# Shaping an antibody against a DUF2007 protein

The target is a bacterial DUF2007 domain-containing protein: MELVTIFRAFNAVEAQLVRSRLDAANFHAVVTHELSALSMDGYALAVGGILVQVPAEEASEAKEFLKASDEPQA

The starting binder is an antibody Fv with a heavy and a light chain: VH: QVQLVQSGAEVKKPGASVKVSCKAFGYTFTDGVIHWVRQAPGQGLEWVGWINPNTGDTNYAQKFQGRVTMTRDTSISTAYMELSRLRSDDTAVYYCARFIRGKYGFGIWGQGTMVTVSS VL: DIQMTQSPSSVSASVGDRVTIACRASESVSKYVNWYQQRPGKAPQLLIYAATNLESGVPSRFSGSGSGTDFTLTINSLQPEDFATYYCQQVVYLPLTFGGGTKLEIK

The predicted pose of the binder on its target:
Amino acid sequence: MELVTIFRAFNAVEAQLVRSRLDAANFHAVVTHELSALSMDGYALAVGGILVQVPAEEASEAKEFLKASDEPQA
Amino acid sequence: QVQLVQSGAEVKKPGASVKVSCKAFGYTFTDGVIHWVRQAPGQGLEWVGWINPNTGDTNYAQKFQGRVTMTRDTSISTAYMELSRLRSDDTAVYYCARFIRGKYGFGIWGQGTMVTVSS
Amino acid sequence: DIQMTQSPSSVSASVGDRVTIACRASESVSKYVNWYQQRPGKAPQLLIYAATNLESGVPSRFSGSGSGTDFTLTINSLQPEDFATYYCQQVVYLPLTFGGGTKLEIK
């Protein structure tokens, strides 16, 4: 089973909030920390990322679901 | 085939605790969260929270934070909801429920457990 | 928390009537609104999911519509078994929230 990143969080609180919403809807989400070279200038390696991932077969549906909550919420 | 079977009715005094069980059949118990919803007599539905049976992680509605504890025993495919410091307005039917994958809705409900808190 | 405002709170109708029930979310929830039917003494049953989709076994006289904040459940040609309480629910934001319910009674 392959995990796919579907959301990059600014901090751990945001990541856990997103994971909680996905879990509530019966996705199999995990939060991982990653140092990554996703930035063109290598800046991402210095700051790292907090990733919310799901199994590949859930990725498309999970991304669509998260779009429903793109408005700011405390 | 897929079903959730709950423990029987409870009568409690104010200040006591109650623990309701929800046993899962027909699917892999750790393959998704169990939600708890309650309904006071003659009233609407109120979400209490969820537990991830795989990790033990929980999320509670703020109203219940500090009074509710959700646990599970994966060896018997059973989730539990315990509510402490009971009051008369906790009198309700308590349901466990599970989303159907891909439908985003509670397609599977337990039969409900009546908890009566007598003053 | 997202408020789900359901109207009317009750309606009296006759067998064969068409009934429409409205549900409004305080913030956009996209298509992620469910409708449940609850008969007295029974657990709620999923009727409509993702605003418009009928759950397996639900008669075609039931339909759902809406997206964003405004949602509607319609029952065409009421049958005796349709006299129950109906709830909408949003599933985008935690805590999950339900509408206040609409009790459908025999006139």

The site spans two mostly helical stretches of the target, Arg19 to Phe27 and Glu58 to Ser69, which mix nonpolar and charged side chains. Binder residues are marked heavy or light and numbered sequentially along each chain, not by an antibody scheme.

All structures and binding effects here are computed, not measured. Each step makes one or more swaps in the reference, the best design so far. The first reference is the starting Fv, which cannot be placed reliably on the target.

## The heavy loops and CDR-L3

Do serine in place of heavy Val33, histidine in place of heavy Gly102 and tyrosine in place of light Leu94 make a better predicted binder? No, a worse one. Neither design settles into a trustworthy pose, so contacts cannot explain the loss.

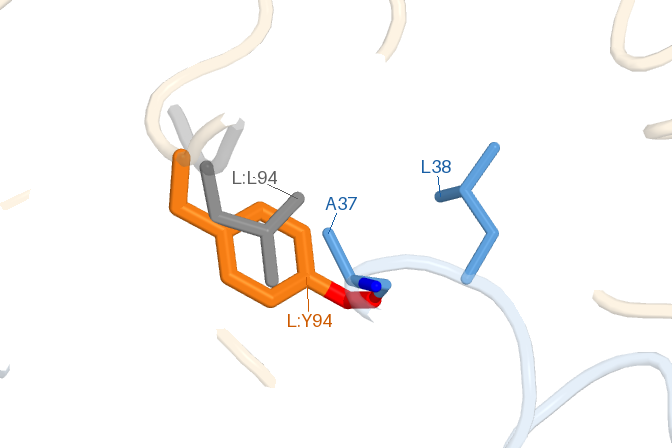
Tyrosine in place of light Leu94 near target Ala37 and Leu38, with the old binder laid onto the new pose, the old side chain gray, the new one orange and target residues blue. Throughout, dashed lines are the polar contacts of just the one model drawn; only those that persist from model to model count as bonds in the text.

With aspartate in place of heavy Gly107, is binding predicted to be tighter? No, about as tight. The new CDR-H3 side chain makes no lasting contact with the target, and the starting Fv remains the reference.

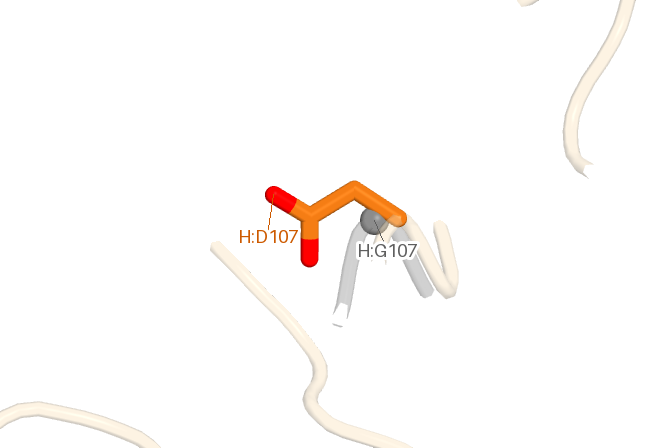
Aspartate in place of heavy Gly107, with no target residue close enough to draw.

Tyrosine in place of heavy Asp57, leucine in place of light Val92 and glutamine in place of light Tyr93 leave predicted binding about equal: true or false? False; it improves, and all three carry forward.

There is now a pose to read. Heavy Tyr57, in CDR-H2, rests against target Arg19. Light Leu92, in CDR-L3, nestles against target Phe65, Ala68 and Ser69, while light Gln93 only grazes Ser69. Leucine plausibly suits that largely nonpolar patch, though this step cannot divide the credit.

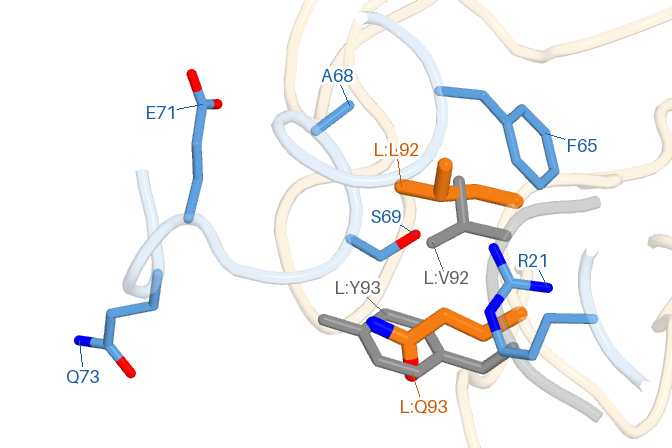
Leucine in place of light Val92 and glutamine in place of light Tyr93, near target Arg21, Phe65, Ala68 and Ser69.

Does histidine in place of light Leu92 improve the modelled binder? No, it makes it far worse. Leucine covers target Phe65, Ala68 and Ser69, whereas the variant has no dependable pose. A flat, polar ring is probably a poor substitute on this surface.

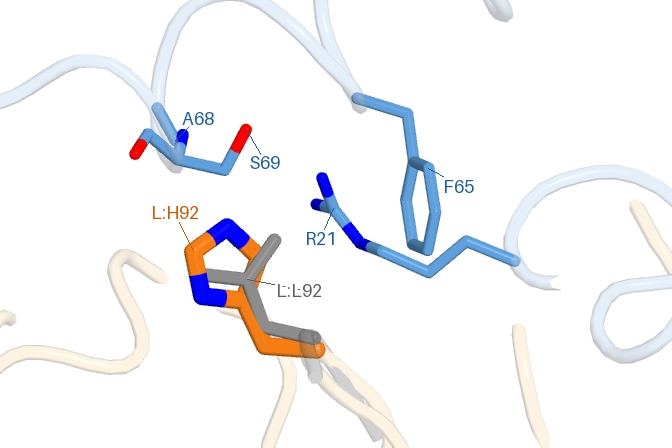
Histidine in place of light Leu92, near target Arg21, Phe65, Ala68 and Ser69.

## Around the target's two phenylalanines

With glutamine in place of heavy Asn59 and histidine in place of heavy Tyr104, is the Fv expected to bind more tightly? Yes, and it becomes the reference.

Heavy position 59 only brushes target Ser20 either way. In CDR-H3, histidine keeps tyrosine's packing against target Phe27 and Phe65 and adds packing and a hydrogen bond with Glu61, which may suit a small polar ring. Elsewhere, light Val91 and Leu94 gain contacts with target Arg21, heavy Tyr57 shifts from target Arg19 to Ser20, and heavy Val33 loses a backbone hydrogen bond to target Asn26. Neither swap can claim the gain alone.

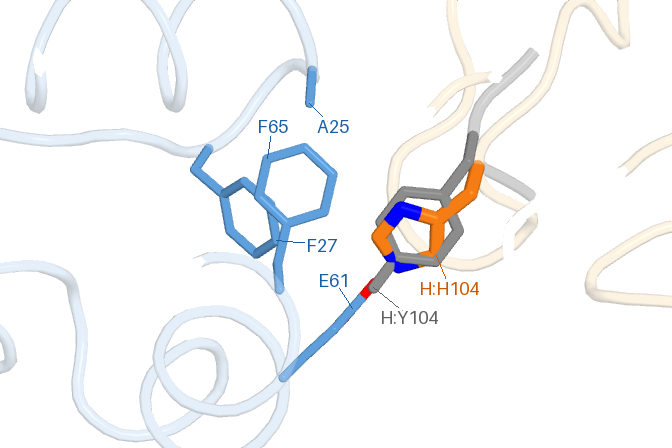
Histidine in place of heavy Tyr104, near target Ala25, Phe27, Glu61 and Phe65.

Valine in place of light Leu92 makes little difference to predicted binding: true or false? False; it is far worse. Leucine holds its patch and now makes a backbone hydrogen bond to target Arg21, but with valine the pose becomes uncertain. Both are hydrophobic, so reach and shape seem to matter: valine is a carbon shorter and branches nearer the backbone.

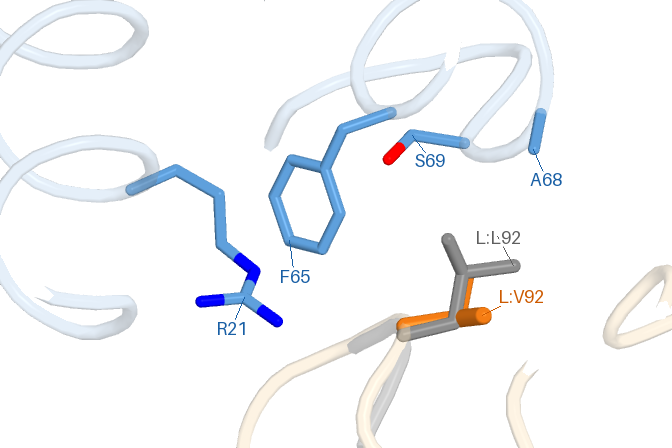
Valine in place of light Leu92, laid onto the earlier pose beside target Arg21, Phe65, Ala68 and Ser69.

Do asparagine in place of heavy Gln59 and isoleucine in place of light Val91 give a better computed binder? No, a worse one. Heavy position 59 still skims target Ser20. Light Ile91 leans on target Ala25 but lacks valine's backbone hydrogen bond to Arg21. Several heavy contacts shift too, with Phe99 trading its backbone hydrogen bond to target Asn26 for packing. The new packing may not repay the lost bonds.

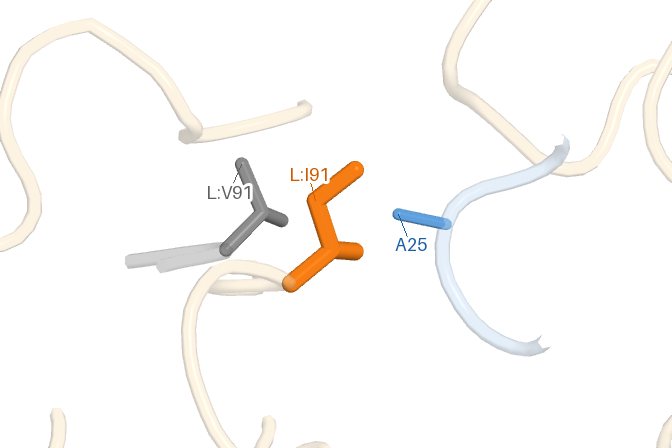
Isoleucine in place of light Val91, beside target Ala25.

With asparagine in place of light Tyr32 and aspartate in place of light Leu92, does predicted binding tighten? No, it weakens sharply. In the reference, both residues lie against target Phe65 and Ala68, and the CDR-L1 tyrosine also hydrogen-bonds to the backbone of Phe65. The variant cannot be placed reliably, perhaps because two small polar side chains cover this nonpolar surface badly.

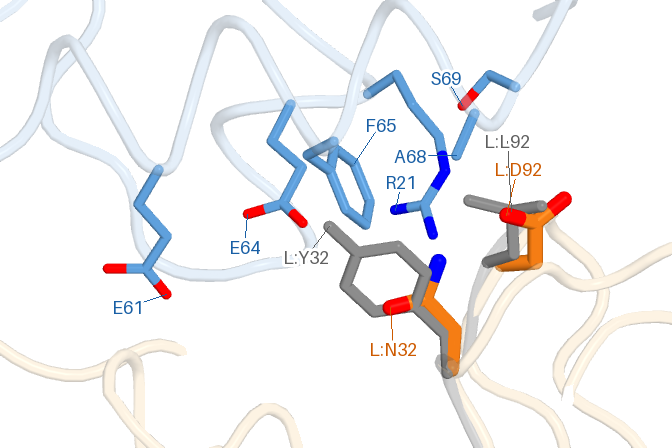
Aspartate in place of light Leu92 and asparagine in place of light Tyr32, laid onto the earlier pose near target Glu64, Phe65, Ala68 and Ser69.

Is it true that leucine in place of heavy Val33 and valine in place of light Leu92 leave modelled affinity about equal? No, it falls a long way. Heavy Val33, in CDR-H1, sits against target Asn26 and light Leu92 against the Phe65 patch, while the variant has no clear pose. The light swap is already damaging alone, so this says little about heavy Leu33.

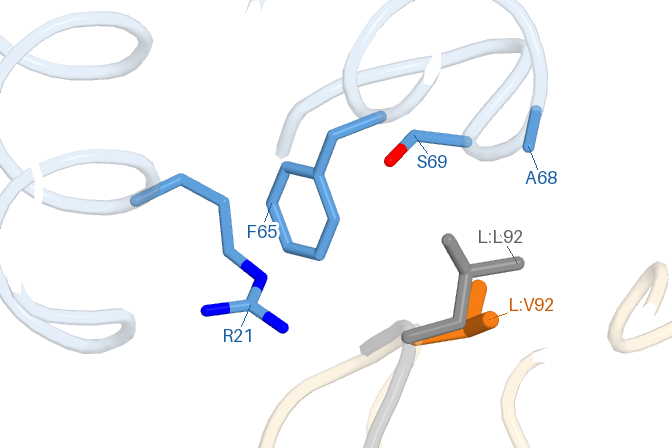
Valine in place of light Leu92, overlaid on the earlier pose with target Arg21, Phe65, Ala68 and Ser69.

## The ends of CDR-H3 and CDR-L1

Does aspartate in place of heavy Gly107 make the current reference a better predicted binder? Yes, a far better one, and the swap is kept.

Neither residue touches the target steadily, but contacts change around them. Heavy Arg101 gains a backbone hydrogen bond to target Asn26 and packing against Glu61, and heavy Tyr57 returns from target Ser20 to Arg19. Heavy Phe99 loses its backbone bond to target Asn26, and heavy His104 leaves target Phe27. Replacing flexible glycine may favor a different loop shape. The same swap makes little difference in the starting Fv, so its value appears to depend on the rest of the interface.

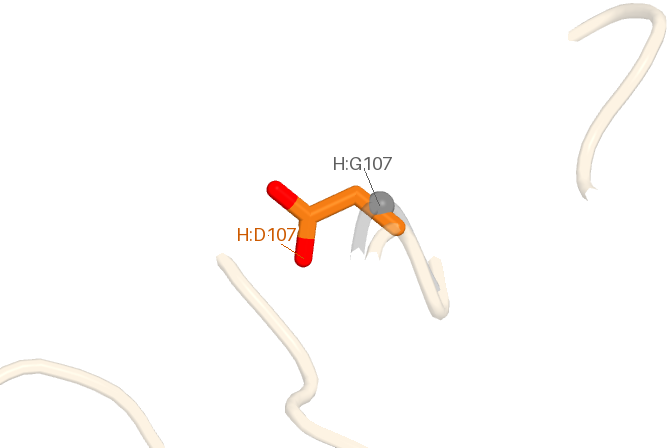
Aspartate in place of heavy Gly107, with no target residue within drawing range.

With leucine in place of light Val33, is the grip expected to be tighter? No, about the same, so the reference stays. Neither side chain at this CDR-L1 position engages the target steadily. Neighboring light Tyr32 picks up a hydrogen bond to the backbone of target Phe65, without evident benefit.

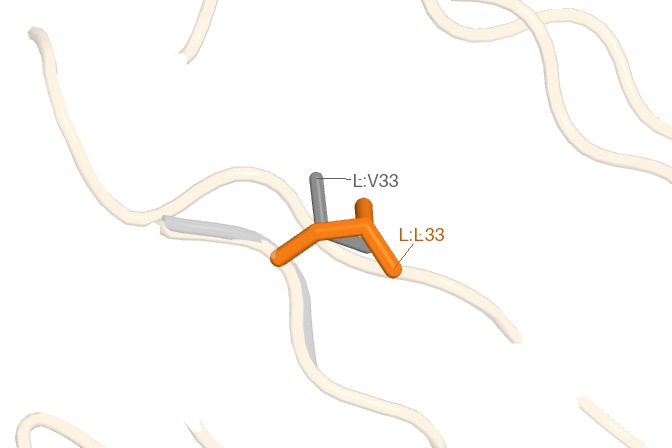
Leucine in place of light Val33, with no target residue near enough to show.

## CDR-H2 and the Phe65 patch

Leucine in place of heavy Tyr57, phenylalanine in place of heavy His104 and valine in place of light Leu92 leave computed binding about equal: true or false? False; it is much weaker.

Heavy Leu57 only grazes target Arg19 and Asp23, where tyrosine rests on Arg19, and heavy Asn52 loses its packing against Asp23. Heavy Phe104 reaches target Ala25 and Phe27 as well as Phe65. Light Val92 keeps target Ala68 and Ser69 but misses Phe65. That fits the idea that valine is too short, although the other swaps may contribute.

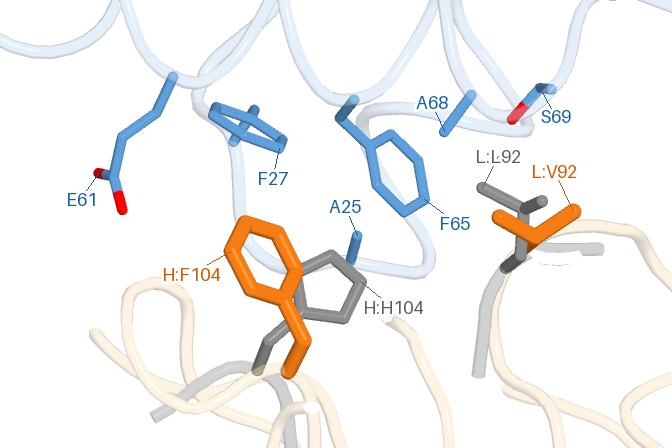
Valine in place of light Leu92 and phenylalanine in place of heavy His104, near target Ala25, Phe27, Glu61, Phe65, Ala68 and Ser69.

Do tryptophan in place of heavy Tyr57 and valine in place of light Leu92 make a better modelled binder? No, a far worse one. Tryptophan meets target Arg19 as tyrosine does. Light Val92 gains a backbone hydrogen bond to target Arg21, and heavy His104 regains target Phe27 and Glu61. Yet valine again misses target Phe65, a loss these additions seem unable to offset.

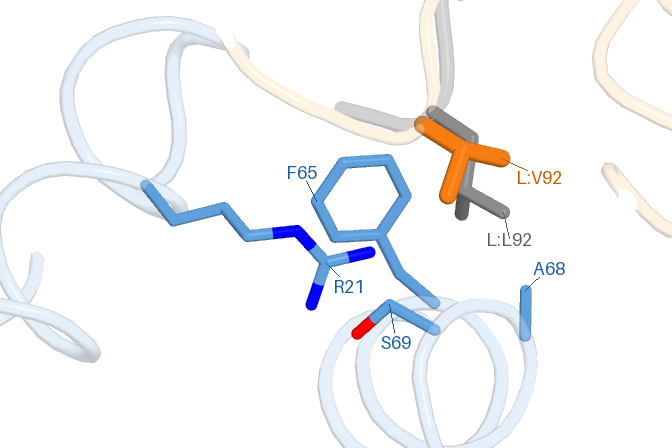
Valine in place of light Leu92, near target Arg21, Phe65, Ala68 and Ser69.

Is a variant with glutamate in place of light Tyr32 predicted to bind more tightly? No, far less tightly. The tyrosine ring covers target Phe65 and Ala68, and without it no convincing pose emerges. Losing that cover probably hurts, and the new negative charge may also be repelled by nearby target Glu64.

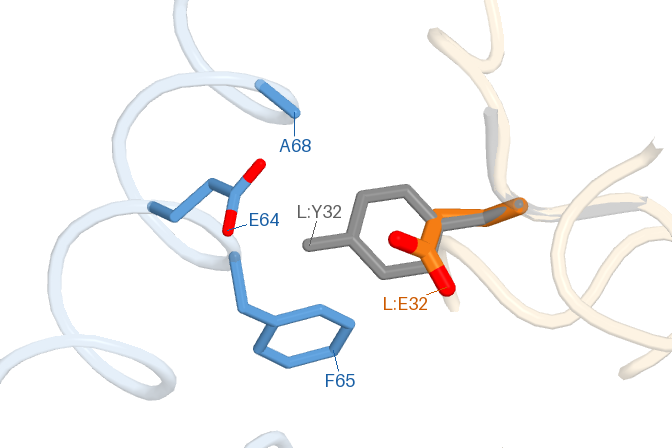
Glutamate in place of light Tyr32, laid onto the earlier pose beside target Glu64, Phe65 and Ala68.

Is it true that arginine in place of heavy Thr55 and threonine in place of light Leu92 leave expected affinity unchanged? No, it drops steeply, and the pose is again uncertain. Heavy Thr55 only brushes target Asp23, whereas light Leu92 covers the Phe65 patch. Threonine is shaped like valine and more polar, making the light swap the likelier cause, but arginine is not tested alone.

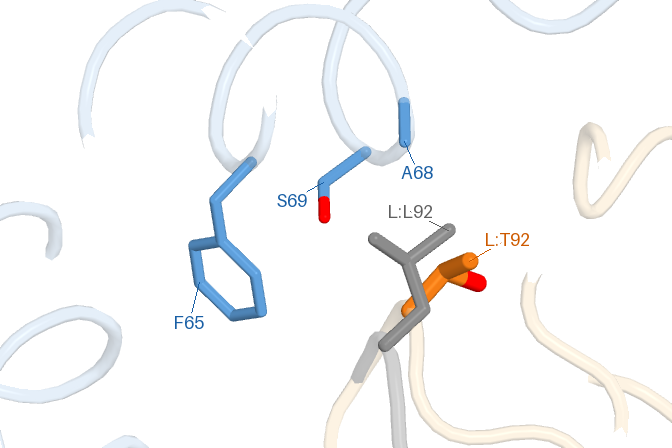
Threonine in place of light Leu92, near target Phe65, Ala68 and Ser69.

## The whole interface

The best design carries heavy Tyr57, Gln59, His104 and Asp107 with light Leu92 and Gln93: VH: QVQLVQSGAEVKKPGASVKVSCKAFGYTFTDGVIHWVRQAPGQGLEWVGWINPNTGYTQYAQKFQGRVTMTRDTSISTAYMELSRLRSDDTAVYYCARFIRGKHGFDIWGQGTMVTVSS VL: DIQMTQSPSSVSASVGDRVTIACRASESVSKYVNWYQQRPGKAPQLLIYAATNLESGVPSRFSGSGSGTDFTLTINSLQPEDFATYYCQQVLQLPLTFGGGTKLEIK

It is predicted to bind far better than the starting Fv, with moderate confidence in the modelled interface.

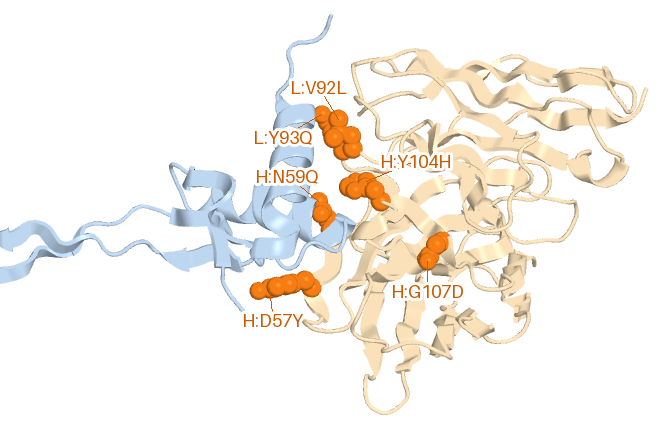
The final complex, with the target pale blue, the binder pale orange and side chains that differ from the start as orange spheres.

The predictions favor, most clearly, nonpolar cover for target Phe65 and Ala68: a side chain with leucine's reach at light 92 and an aromatic ring like tyrosine's at light 32. Heavy His104 also meets Phe65, while heavy Trp50, heavy Phe99 and light Leu94 cover the area around target Ala24 and Ala25. Heavy Tyr57 lays a ring against target Arg19.

Polar partners complete the model, though none is tested alone. Heavy Arg101 forms salt bridges with target Glu58 and Glu61, as light Lys31 does with target Glu64. Heavy His35, Asn52 and Gln59 hydrogen-bond to the target's Ala24 backbone, Asp23 and Ser20, respectively. With this interface in place, the predictions also favor aspartate over glycine at heavy 107, apparently for loop shape.

They argue against shorter or polar side chains at light 92, an acid at light 32, and giving up light Leu92's contact with target Phe65 for extra contacts elsewhere.